Client: The target is ferredoxin:thioredoxin reductase from Spirochaetota, possibly just one domain of it.

Target sequence: MTDRTEEQTNQFIRKVAEKRGWVPNPDAAFVESLAEGLTVNVNRYGYYLCPCRDGEGNRSDDTDIVCPCAYAAQDIREYGQCFCGLFLSPEKGRDNPEVAQIPERRYRQS

Starting minibinder: QYEEVLDLAVQTISMLHPKYGKALKQHGKQIKTKKAGIRFLRNQKYFLESKESSMSKEAKELFQEFKKKFEELKKQ

Predicted starting complex, target first:
């Protein structure tokens, strides 16, 4: 078994942000805590399960909450941040990076 | 009782990562079913197990209480 390191997770975070046009949260300690959670999850489940959600622990049930989750783009557009606050819009990252509680989009019926 | 167990998990995590603990508290309060709450708390237990060797004595005591209450919650 080859465990993923936190540095590999940090690289993943940077690559996602770059590809999607987002910025990682500028609070390094907060990003470190989320990266630790992602690393535990990838090593336990085989994928970067969102550390802030109630995933089942199998890929078929968790597909929508594998980081970056299916809801991140709309949450960032609407609130400036994804659910966990790991990724921000460039504007929020620059102007007001404070992570807020945003509604869980996963269970909305629309 | 879910909220009691959530509070124990959040207290323990917050000793390691205060902002992460805050985020988990906020998200954990949005969970509406016992089944989803148990999944959420199980994932926090796994995270804390991975950090147990680095915990202070106080954090380890909270973690043991969290694990005890979590097992009780699962049996209801």
């Amino acid at each position: 078994m080859t465990d993923r390191t936190e540095e590999q997770t940090n690289q993943f975070i940077r690559k996602v942000a770059e590809k999607r046009g987002w910025v990682p949260n500028p609070d390094a300690a907060f990003v470190e805590s989320l990266a630790e959670g992602l690393t535990v999850n990838v090593n336990r489940y085989g994928y970067y399960l969102c550390p802030c959600r109630d995933g089942e622990g199998n890929r078929s049930d968790d597909t929508d909450i594998v980081c970056p989750c299916a809801y991140a783009a709309q949450d960032i557009r609407e609130y400036g941040q994804c659910f966990c606050g790991l990724f921000l819009s460039p504007e929020k990252g620059r102007d007001n990076p404070e992570v807020a509680q945003i509604p869980e989009r996963r269970y909305r019926q629309s | 009782q879910y909220e009691e167990v959530l509070d124990l998990a959040v207290q323990t995590i917050s000793m390691l990562h205060p902002k992460y603990g805050k985020a988990l508290k906020q998200h954990g309060k949005q969970i509406k079913t016992k089944k989803a709450g148990i999944r959420f708390l199980r994932n926090q237990k796994y995270f804390l197990e991975s950090k147990e060797s680095s915990m202070s004595k106080e954090a380890k005591e909270l973690f043991q209480e969290f694990k005890k209450k979590f097992e009780e919650l699962k049996k209801q």

Consultant: All the structures and outcomes here are computed predictions, and none has been tested by experiment.

Client: Binder Gln26 rests against target Gln101, and binder Asn43 hydrogen-bonds to target Tyr45. Would you estimate that Gln26→Asn/Asn43→Tyr strengthens, weakens or preserves binding?

Consultant: It weakens it greatly, by this estimate, and no reliable bound arrangement emerges. The shorter Asn26 may lack reach, or Tyr43 may be too bulky, but their effects can't be separated. The starting sequence remains the working design.

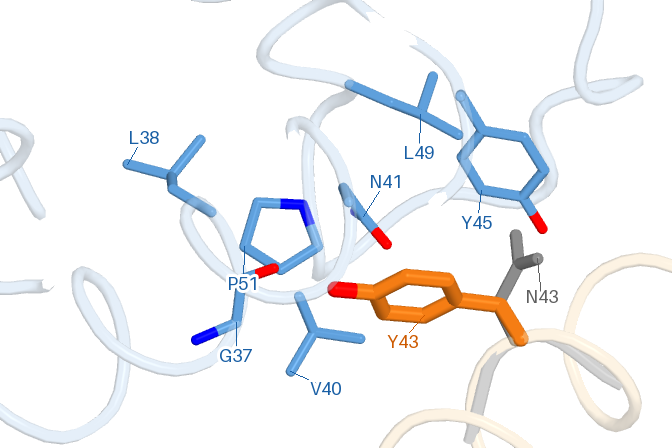
Asn43→Tyr laid onto the earlier pose near target Asn41, Tyr45 and Leu49, with the old side chain gray, the new one orange and target residues blue. Only one of the repeated predictions is pictured each time, with dashes for its possible hydrogen bonds; only those that persist from model to model count as bonds in the text.

Client: Binder Tyr46 lies against target Arg44 and Tyr45, hydrogen-bonding to the arginine. Could Tyr46→Leu boost binding?

Consultant: No, it is predicted to reduce binding, and the binder's placement becomes uncertain. Leucine offers neither a hydroxyl nor a flat aromatic face, and those target side chains probably favor both.

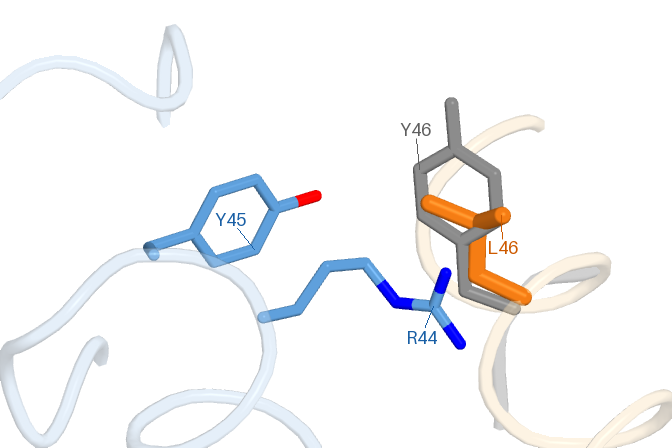
Tyr46→Leu beside target Arg44 and Tyr45.

Client: Val10, in the binder's first helix, has no lasting contact with the target. Does Val10→Ala gain affinity?

Consultant: Yes, predicted affinity improves, and this becomes the working design. Ala10 makes no steady contact either, but binder Gln30 now meets target Phe83, and binder Gln44 hydrogen-bonds to the backbone of target Pro51. The effect looks indirect, perhaps a shift in how the binder's helices settle.

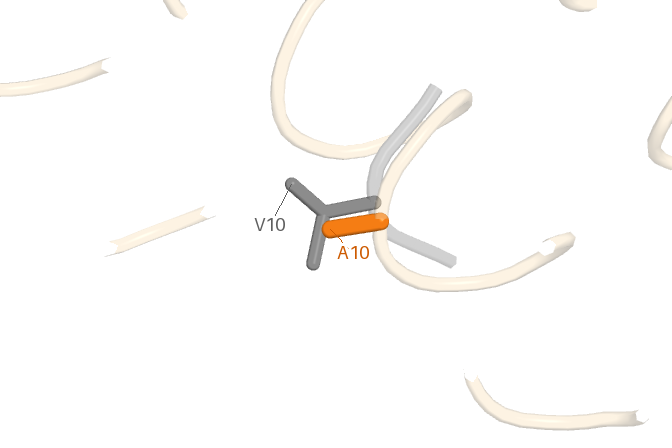
Val10→Ala, with no target residue near enough to be drawn.

Client: Phe40, in the binder's third helix, covers target Cys52, Arg53 and Asp54. What do you expect from Phe40→Leu relative to the working design?

Consultant: Binding is expected to be much impaired. Leu40 keeps Arg53 and Asp54 but loses Cys52. Binder Ile31 picks up target Asp54, while binder Tyr20 and Leu24 part from target Leu34 and Cys52, respectively. The broad ring seems to seat the binder on this loop in a way leucine cannot.

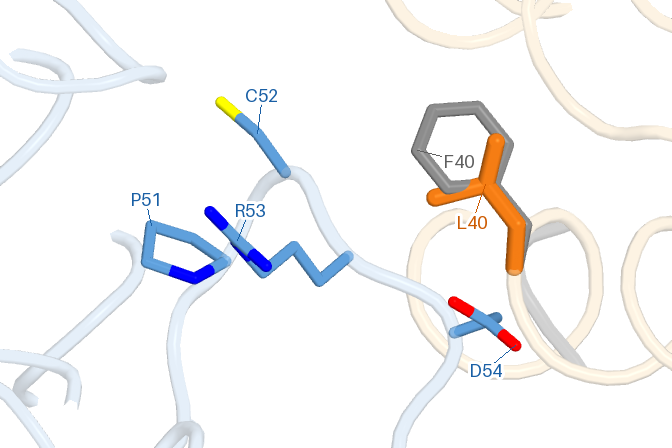
Phe40→Leu against the target loop from Pro51 to Asp54.

Client: Ala23, in the binder's second helix, touches target Phe30. What is your best estimate for Ala23→Tyr: stronger, weaker or preserved binding?

Consultant: Stronger, by this estimate, so Tyr23 joins the working design. It keeps Phe30, reaches target Cys84, Val99 and Ala100, and hydrogen-bonds to target Gln81 and the Phe83 backbone. Binder Gln26 also gains a backbone hydrogen bond with target Gln101. Alanine apparently left room that a ring with a polar tip can fill.

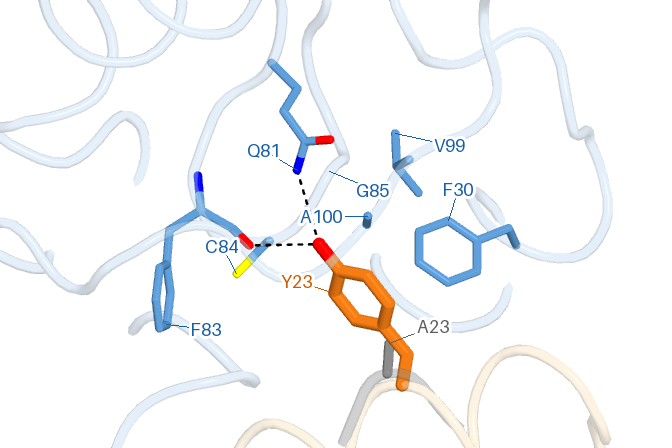
Ala23→Tyr among target Phe30, Gln81, Phe83, Cys84, Val99 and Ala100.

Client: Binder Ala36 sits against target Asp54, and binder Arg42 hydrogen-bonds to the backbone of target Gly55 and Glu56. Could Ala36→Leu/Arg42→Lys boost binding?

Consultant: No, it is expected to reduce binding sharply, leaving no convincing model of the complex. Leucine could crowd Asp54, and lysine keeps the charge without arginine's spread of hydrogen-bond donors. Either could be responsible.

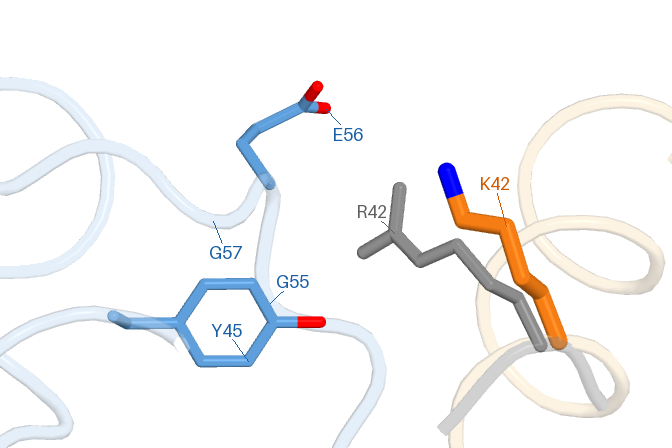
Arg42→Lys near target Tyr45, Gly55 and Glu56.

Client: Binder Tyr20 nestles against target Phe30, Ser33 and Leu34, while Ile31, in a binder loop, grazes target Asp54. Does Tyr20→Phe/Ile31→Pro raise affinity?

Consultant: No, predicted affinity falls steeply. Phe20 keeps tyrosine's partners, but Pro31 has no steady contact, and binder Phe40 lifts off target Cys52, Arg53 and Asp54. I suspect proline distorts the loop leading into the third helix, though the missing hydroxyl could also matter.

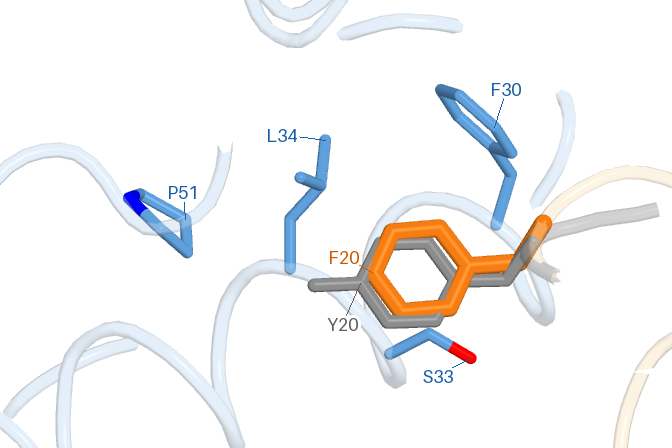
Tyr20→Phe beside target Phe30, Ser33 and Leu34.

Client: Binder Arg39 lies along target Asp54 and Glu56, forms salt bridges with them and hydrogen-bonds to the Asp54 backbone. What is the expected outcome of Arg39→Glu?

Consultant: Predicted binding is far poorer than in the working design, with no dependable docking. The mutation puts a negative charge against an acidic loop, which probably turns attraction into repulsion.

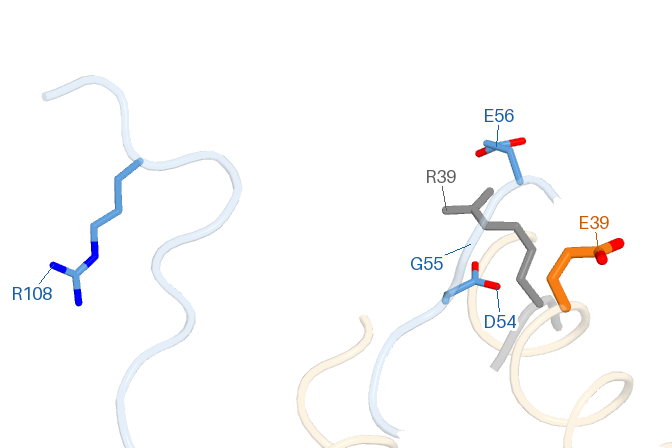
Arg39→Glu near target Asp54, Gly55 and Glu56.

Client: His17, in a binder loop, touches target Ser33 and hydrogen-bonds to it and to Glu36. Binder Asn43 bonds to target Tyr45. Does His17→Leu/Asn43→His strengthen, weaken or preserve binding?

Consultant: It weakens it severely, by this estimate, and the binder finds no clear position. Leucine cannot make histidine's side-chain hydrogen bonds, and His43 may fit poorly where asparagine sat. I can't assign the loss to either alone.

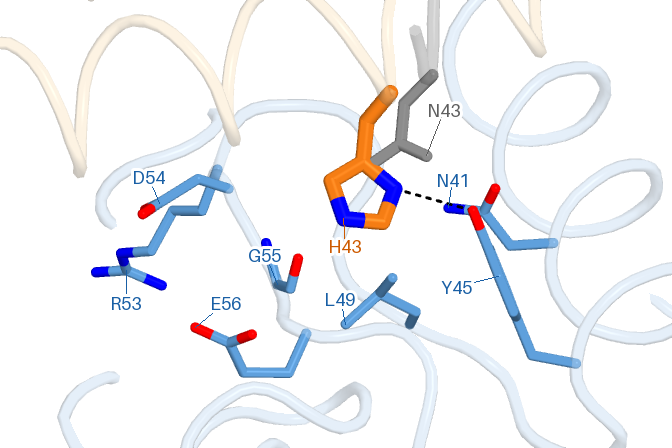
Asn43→His near target Asn41, Tyr45 and Arg53.

Client: Could Tyr20→Lys boost binding, given that the binder's tyrosine rests on target Phe30, Ser33 and Leu34?

Consultant: No, modelled binding declines a great deal. Lys20 touches Ser33 and bonds to its backbone, but abandons Phe30 and Leu34. Binder His27 trades its backbone partner from target Phe83 to Cys52, binder Gln26 loses its bond to target Gln101, and binder Phe40 leaves target Arg53. A flexible, charged chain seems a poor cover for this hydrophobic patch.

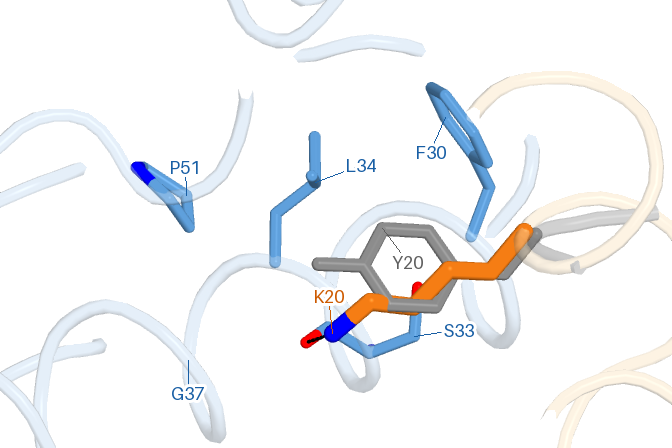
Tyr20→Lys beside target Phe30, Ser33 and Leu34.

Client: Binder Arg42 bonds to the backbone of target Gly55 and Glu56. Is Arg42→Val a gain in affinity?

Consultant: No, predicted affinity drops markedly. Val42 has no lasting hold on the target. Binder Arg39 picks up the Gly55 backbone but gives up its salt bridge to target Asp54, and the bonds from binder Gln26 and His27 to target Gln101 and Phe83 disappear. Arginine's reach and hydrogen bonding probably help hold the whole binder in register.

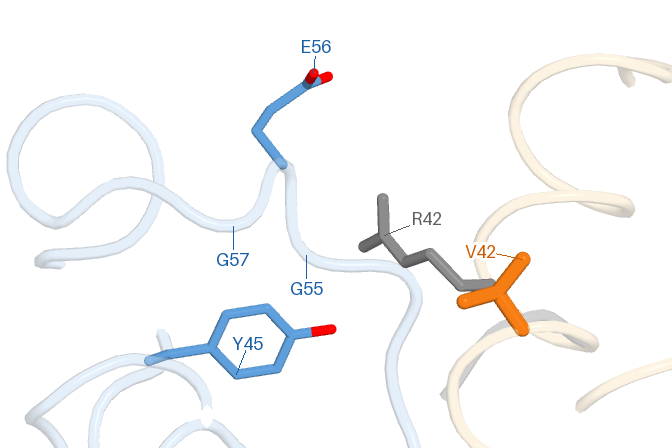
Arg42→Val near target Tyr45, Gly55 and Glu56.

Client: Binder Arg39 pairs with target Asp54 and Glu56. How should Arg39→Leu compare with the working design?

Consultant: Binding is expected to be impaired, though less than with glutamate. Leu39 still leans on those residues, but the salt bridges and backbone hydrogen bond go, as does the bond between binder Gln26 and target Gln101. That suggests an order here: positive charge first, then neutral, then negative.

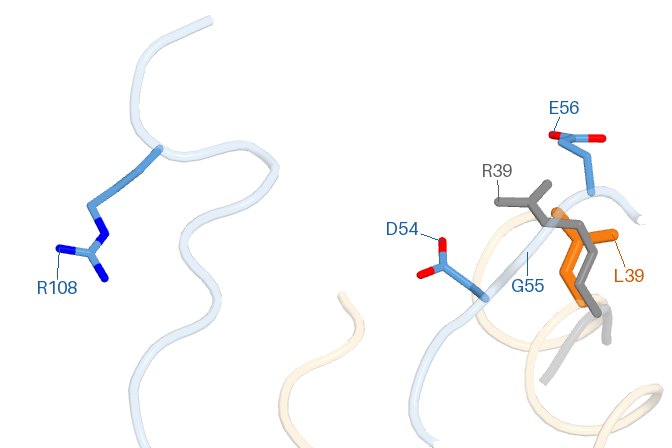
Arg39→Leu near target Asp54, Gly55 and Glu56.

Client: Binder His27 touches target Phe83 and bonds to its backbone, and binder Lys51 forms a salt bridge with target Glu36. What is your estimate for His27→Asn/Lys51→His?

Consultant: It strengthens binding, by this estimate, and both mutations enter the working design. Asn27 stays against Phe83 without the bond, and His51 keeps contact with Glu36 through a hydrogen bond. Binder Tyr23 now reaches target Gln101, while binder Gln26 loses its bond there. These exchanges don't clearly explain the gain or show which mutation supplies it.

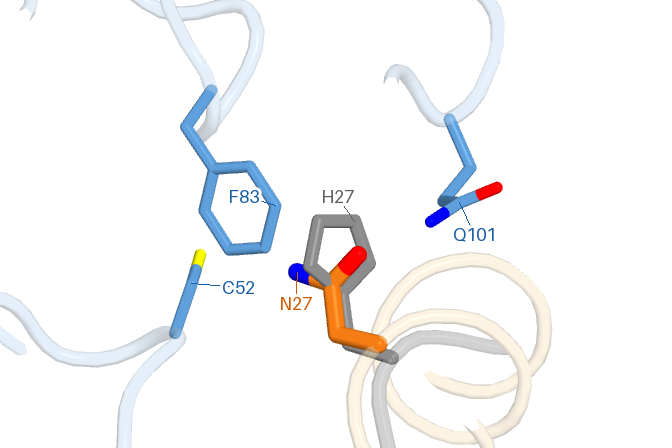
His27→Asn near target Cys52, Phe83 and Gln101.

Client: Binder Tyr23 sits among target Phe30, Phe83, Cys84 and Val99 through Gln101, bonding to Gln81 and the Phe83 backbone. Binder Arg42 holds the backbone of target Gly55 and Glu56. Could Tyr23→Arg/Arg42→Trp boost binding?

Consultant: No, it is predicted to reduce binding drastically, and no trustworthy complex emerges. Arg23 would bring charge into a largely nonpolar pocket, while Trp42 lacks arginine's flexible reach. Each is a plausible cause.

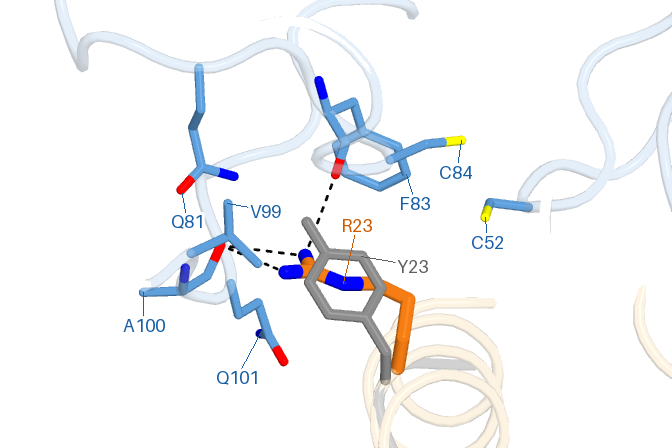
Tyr23→Arg among target Gln81, Phe83, Cys84, Val99 and Gln101.

Client: Binder His17 now lies against target Ala29, Phe30 and Ser33, bonding to Ser33 and to the backbone of the other two. Binder Ala36 touches target Asp54. Does His17→Phe/Ala36→Gly raise affinity?

Consultant: Yes, affinity is predicted to improve, and the pair is carried forward. Phe17 lies along target Glu32, Ser33 and Glu36. Gly36 only brushes target Asp54, and binder Ile31 now rests against that aspartate. The ring may cover the target helix better, or glycine may let the loop come closer; the credit can't be divided.

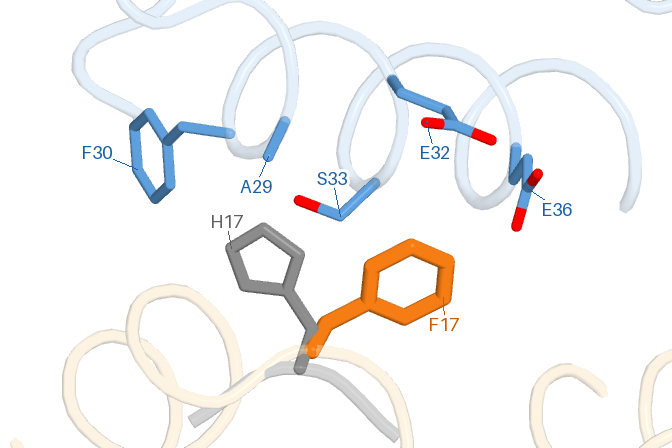
His17→Phe beside target Ala29, Phe30, Glu32, Ser33 and Glu36.

Client: Binder Phe47 lies over target Glu36 and Gly37. What outcome do you expect from Phe47→Tyr?

Consultant: Computed binding is impaired relative to the working design. Tyr47 keeps those contacts and adds a hydrogen bond to the target's Ser33 backbone. However, binder Lys19 loses a salt bridge to target Glu98, and binder Gln44 loses the target's Pro51 backbone. Accommodating the hydroxyl may shift the binder, costing more than the new bond returns.

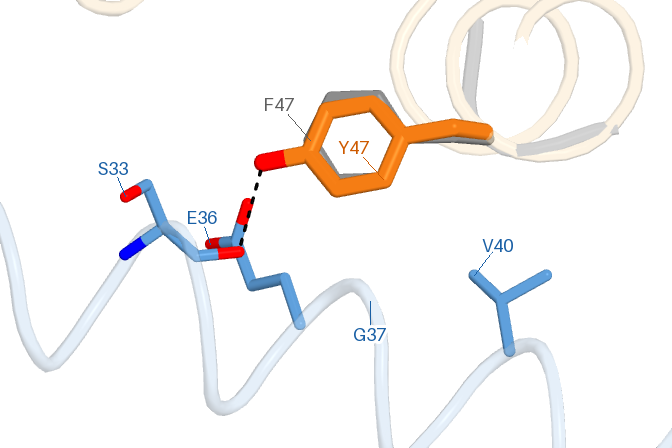
Phe47→Tyr near target Ser33, Glu36, Gly37 and Val40.

Client: Lys32, in a binder loop, has no steady target contact, while binder Arg39 pairs with target Asp54 and Glu56. Does Lys32→Gln/Arg39→Glu strengthen, weaken or preserve binding?

Consultant: It weakens it greatly, by this estimate, with no settled binding geometry. Arg39→Glu did the same alone, so the charge reversal is probably enough to explain it. We learn little about Gln32.

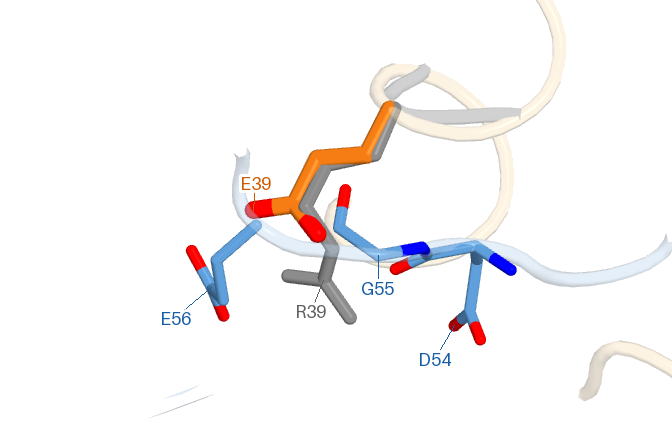
Arg39→Glu laid onto the earlier pose near target Asp54, Gly55 and Glu56.

Client: Binder Lys19 touches target Phe30 and forms salt bridges with Asp27 and Glu98. Binder Tyr20 covers target Phe30, Ser33 and Leu34. Could Lys19→Ile/Tyr20→Leu boost binding?

Consultant: No, it is expected to reduce binding substantially. Ile19 keeps only Phe30, and Leu20 only Ser33. New backbone bonds link binder Tyr23 to target Cys84 and Gly85, and binder Asn43 to target Arg53. But binder Phe17, Tyr23 and Gln44 lose target Glu32, Gln101 and Pro51, respectively. Removing the charge and the ring together probably outweighs the additions.

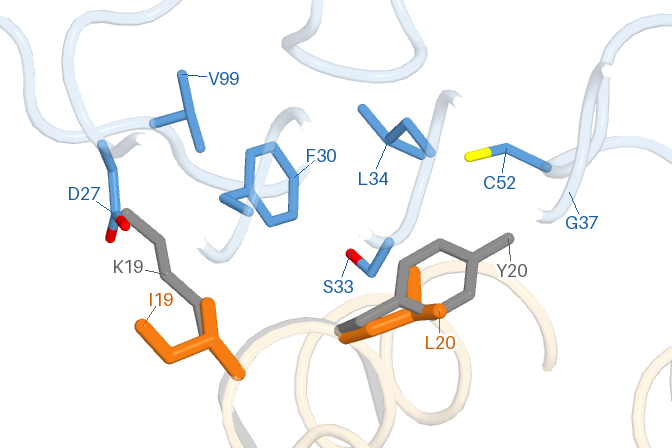
Lys19→Ile/Tyr20→Leu near target Asp27, Phe30, Ser33 and Leu34.

Client: Binder Phe40 still covers target Cys52, Arg53 and Asp54. In the present working design, does Phe40→Leu gain affinity?

Consultant: No, predicted affinity falls heavily, and this time the binder has no well-defined placement. The mutations adopted since it was first tried don't appear to relieve the need for that ring.

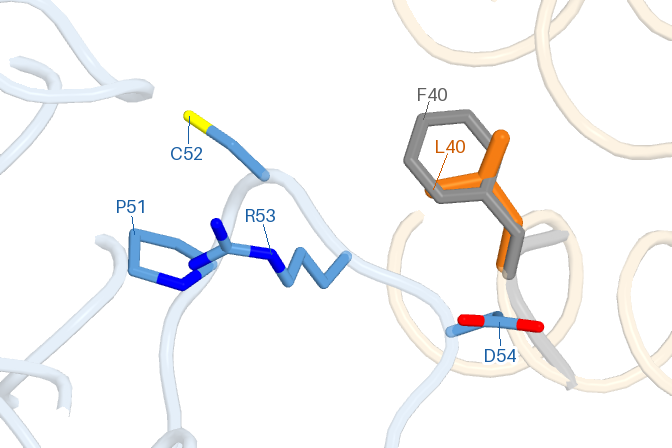
Phe40→Leu laid onto the earlier pose at target Pro51, Cys52, Arg53 and Asp54.

Client: Which design comes out best overall?

Consultant: The one carrying Val10→Ala/His17→Phe/Ala23→Tyr/His27→Asn/Ala36→Gly/Lys51→His. It is predicted to bind far better than the start, and its interface is modelled with confidence.

Final sequence: QYEEVLDLAAQTISMLFPKYGKYLKQNGKQIKTKKGGIRFLRNQKYFLESHESSMSKEAKELFQEFKKKFEELKKQ

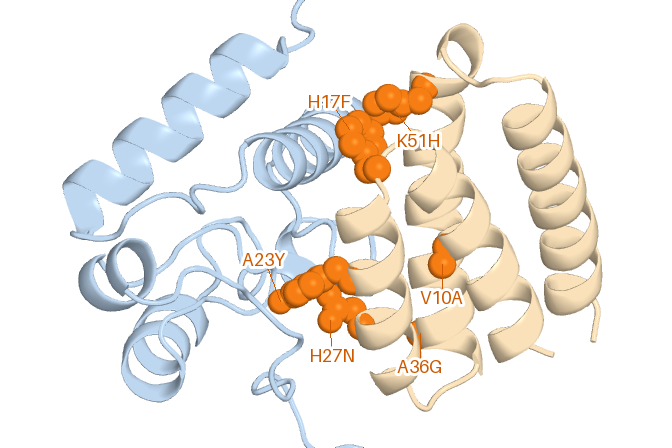
The whole final complex, with the target pale blue, the binder pale orange and side chains that differ from the start as orange spheres.

Client: What does this target want from a binder?

Consultant: The predictions favor aromatic rings at the main packing sites: binder Tyr23 in the pocket around target Phe30, Cys84 and Val99, Tyr20 over target Phe30 and Leu34, Phe40 on the Cys52 to Asp54 stretch, and Tyr46 against target Arg44 and Tyr45. Over target Gly37, binder position 47 does better with phenylalanine than tyrosine.

They also favor arginine at binder positions 39 and 42, supplying charge and backbone hydrogen bonds to the target's acidic loop from Asp54 to Glu56. Alanine is preferred to valine at binder position 10, apparently indirectly. The support for binder Phe17, Asn27, Gly36 and His51, and for keeping Lys19 and Asn43, is less certain because it comes from paired mutations.

The predictions argue against negative charge at binder position 39, a short nonpolar side chain at 42, lysine at 20, leucine in place of the rings at 40 and 46, and possibly proline at 31. A new hydrogen bond seems worth having only if the surrounding contacts survive it.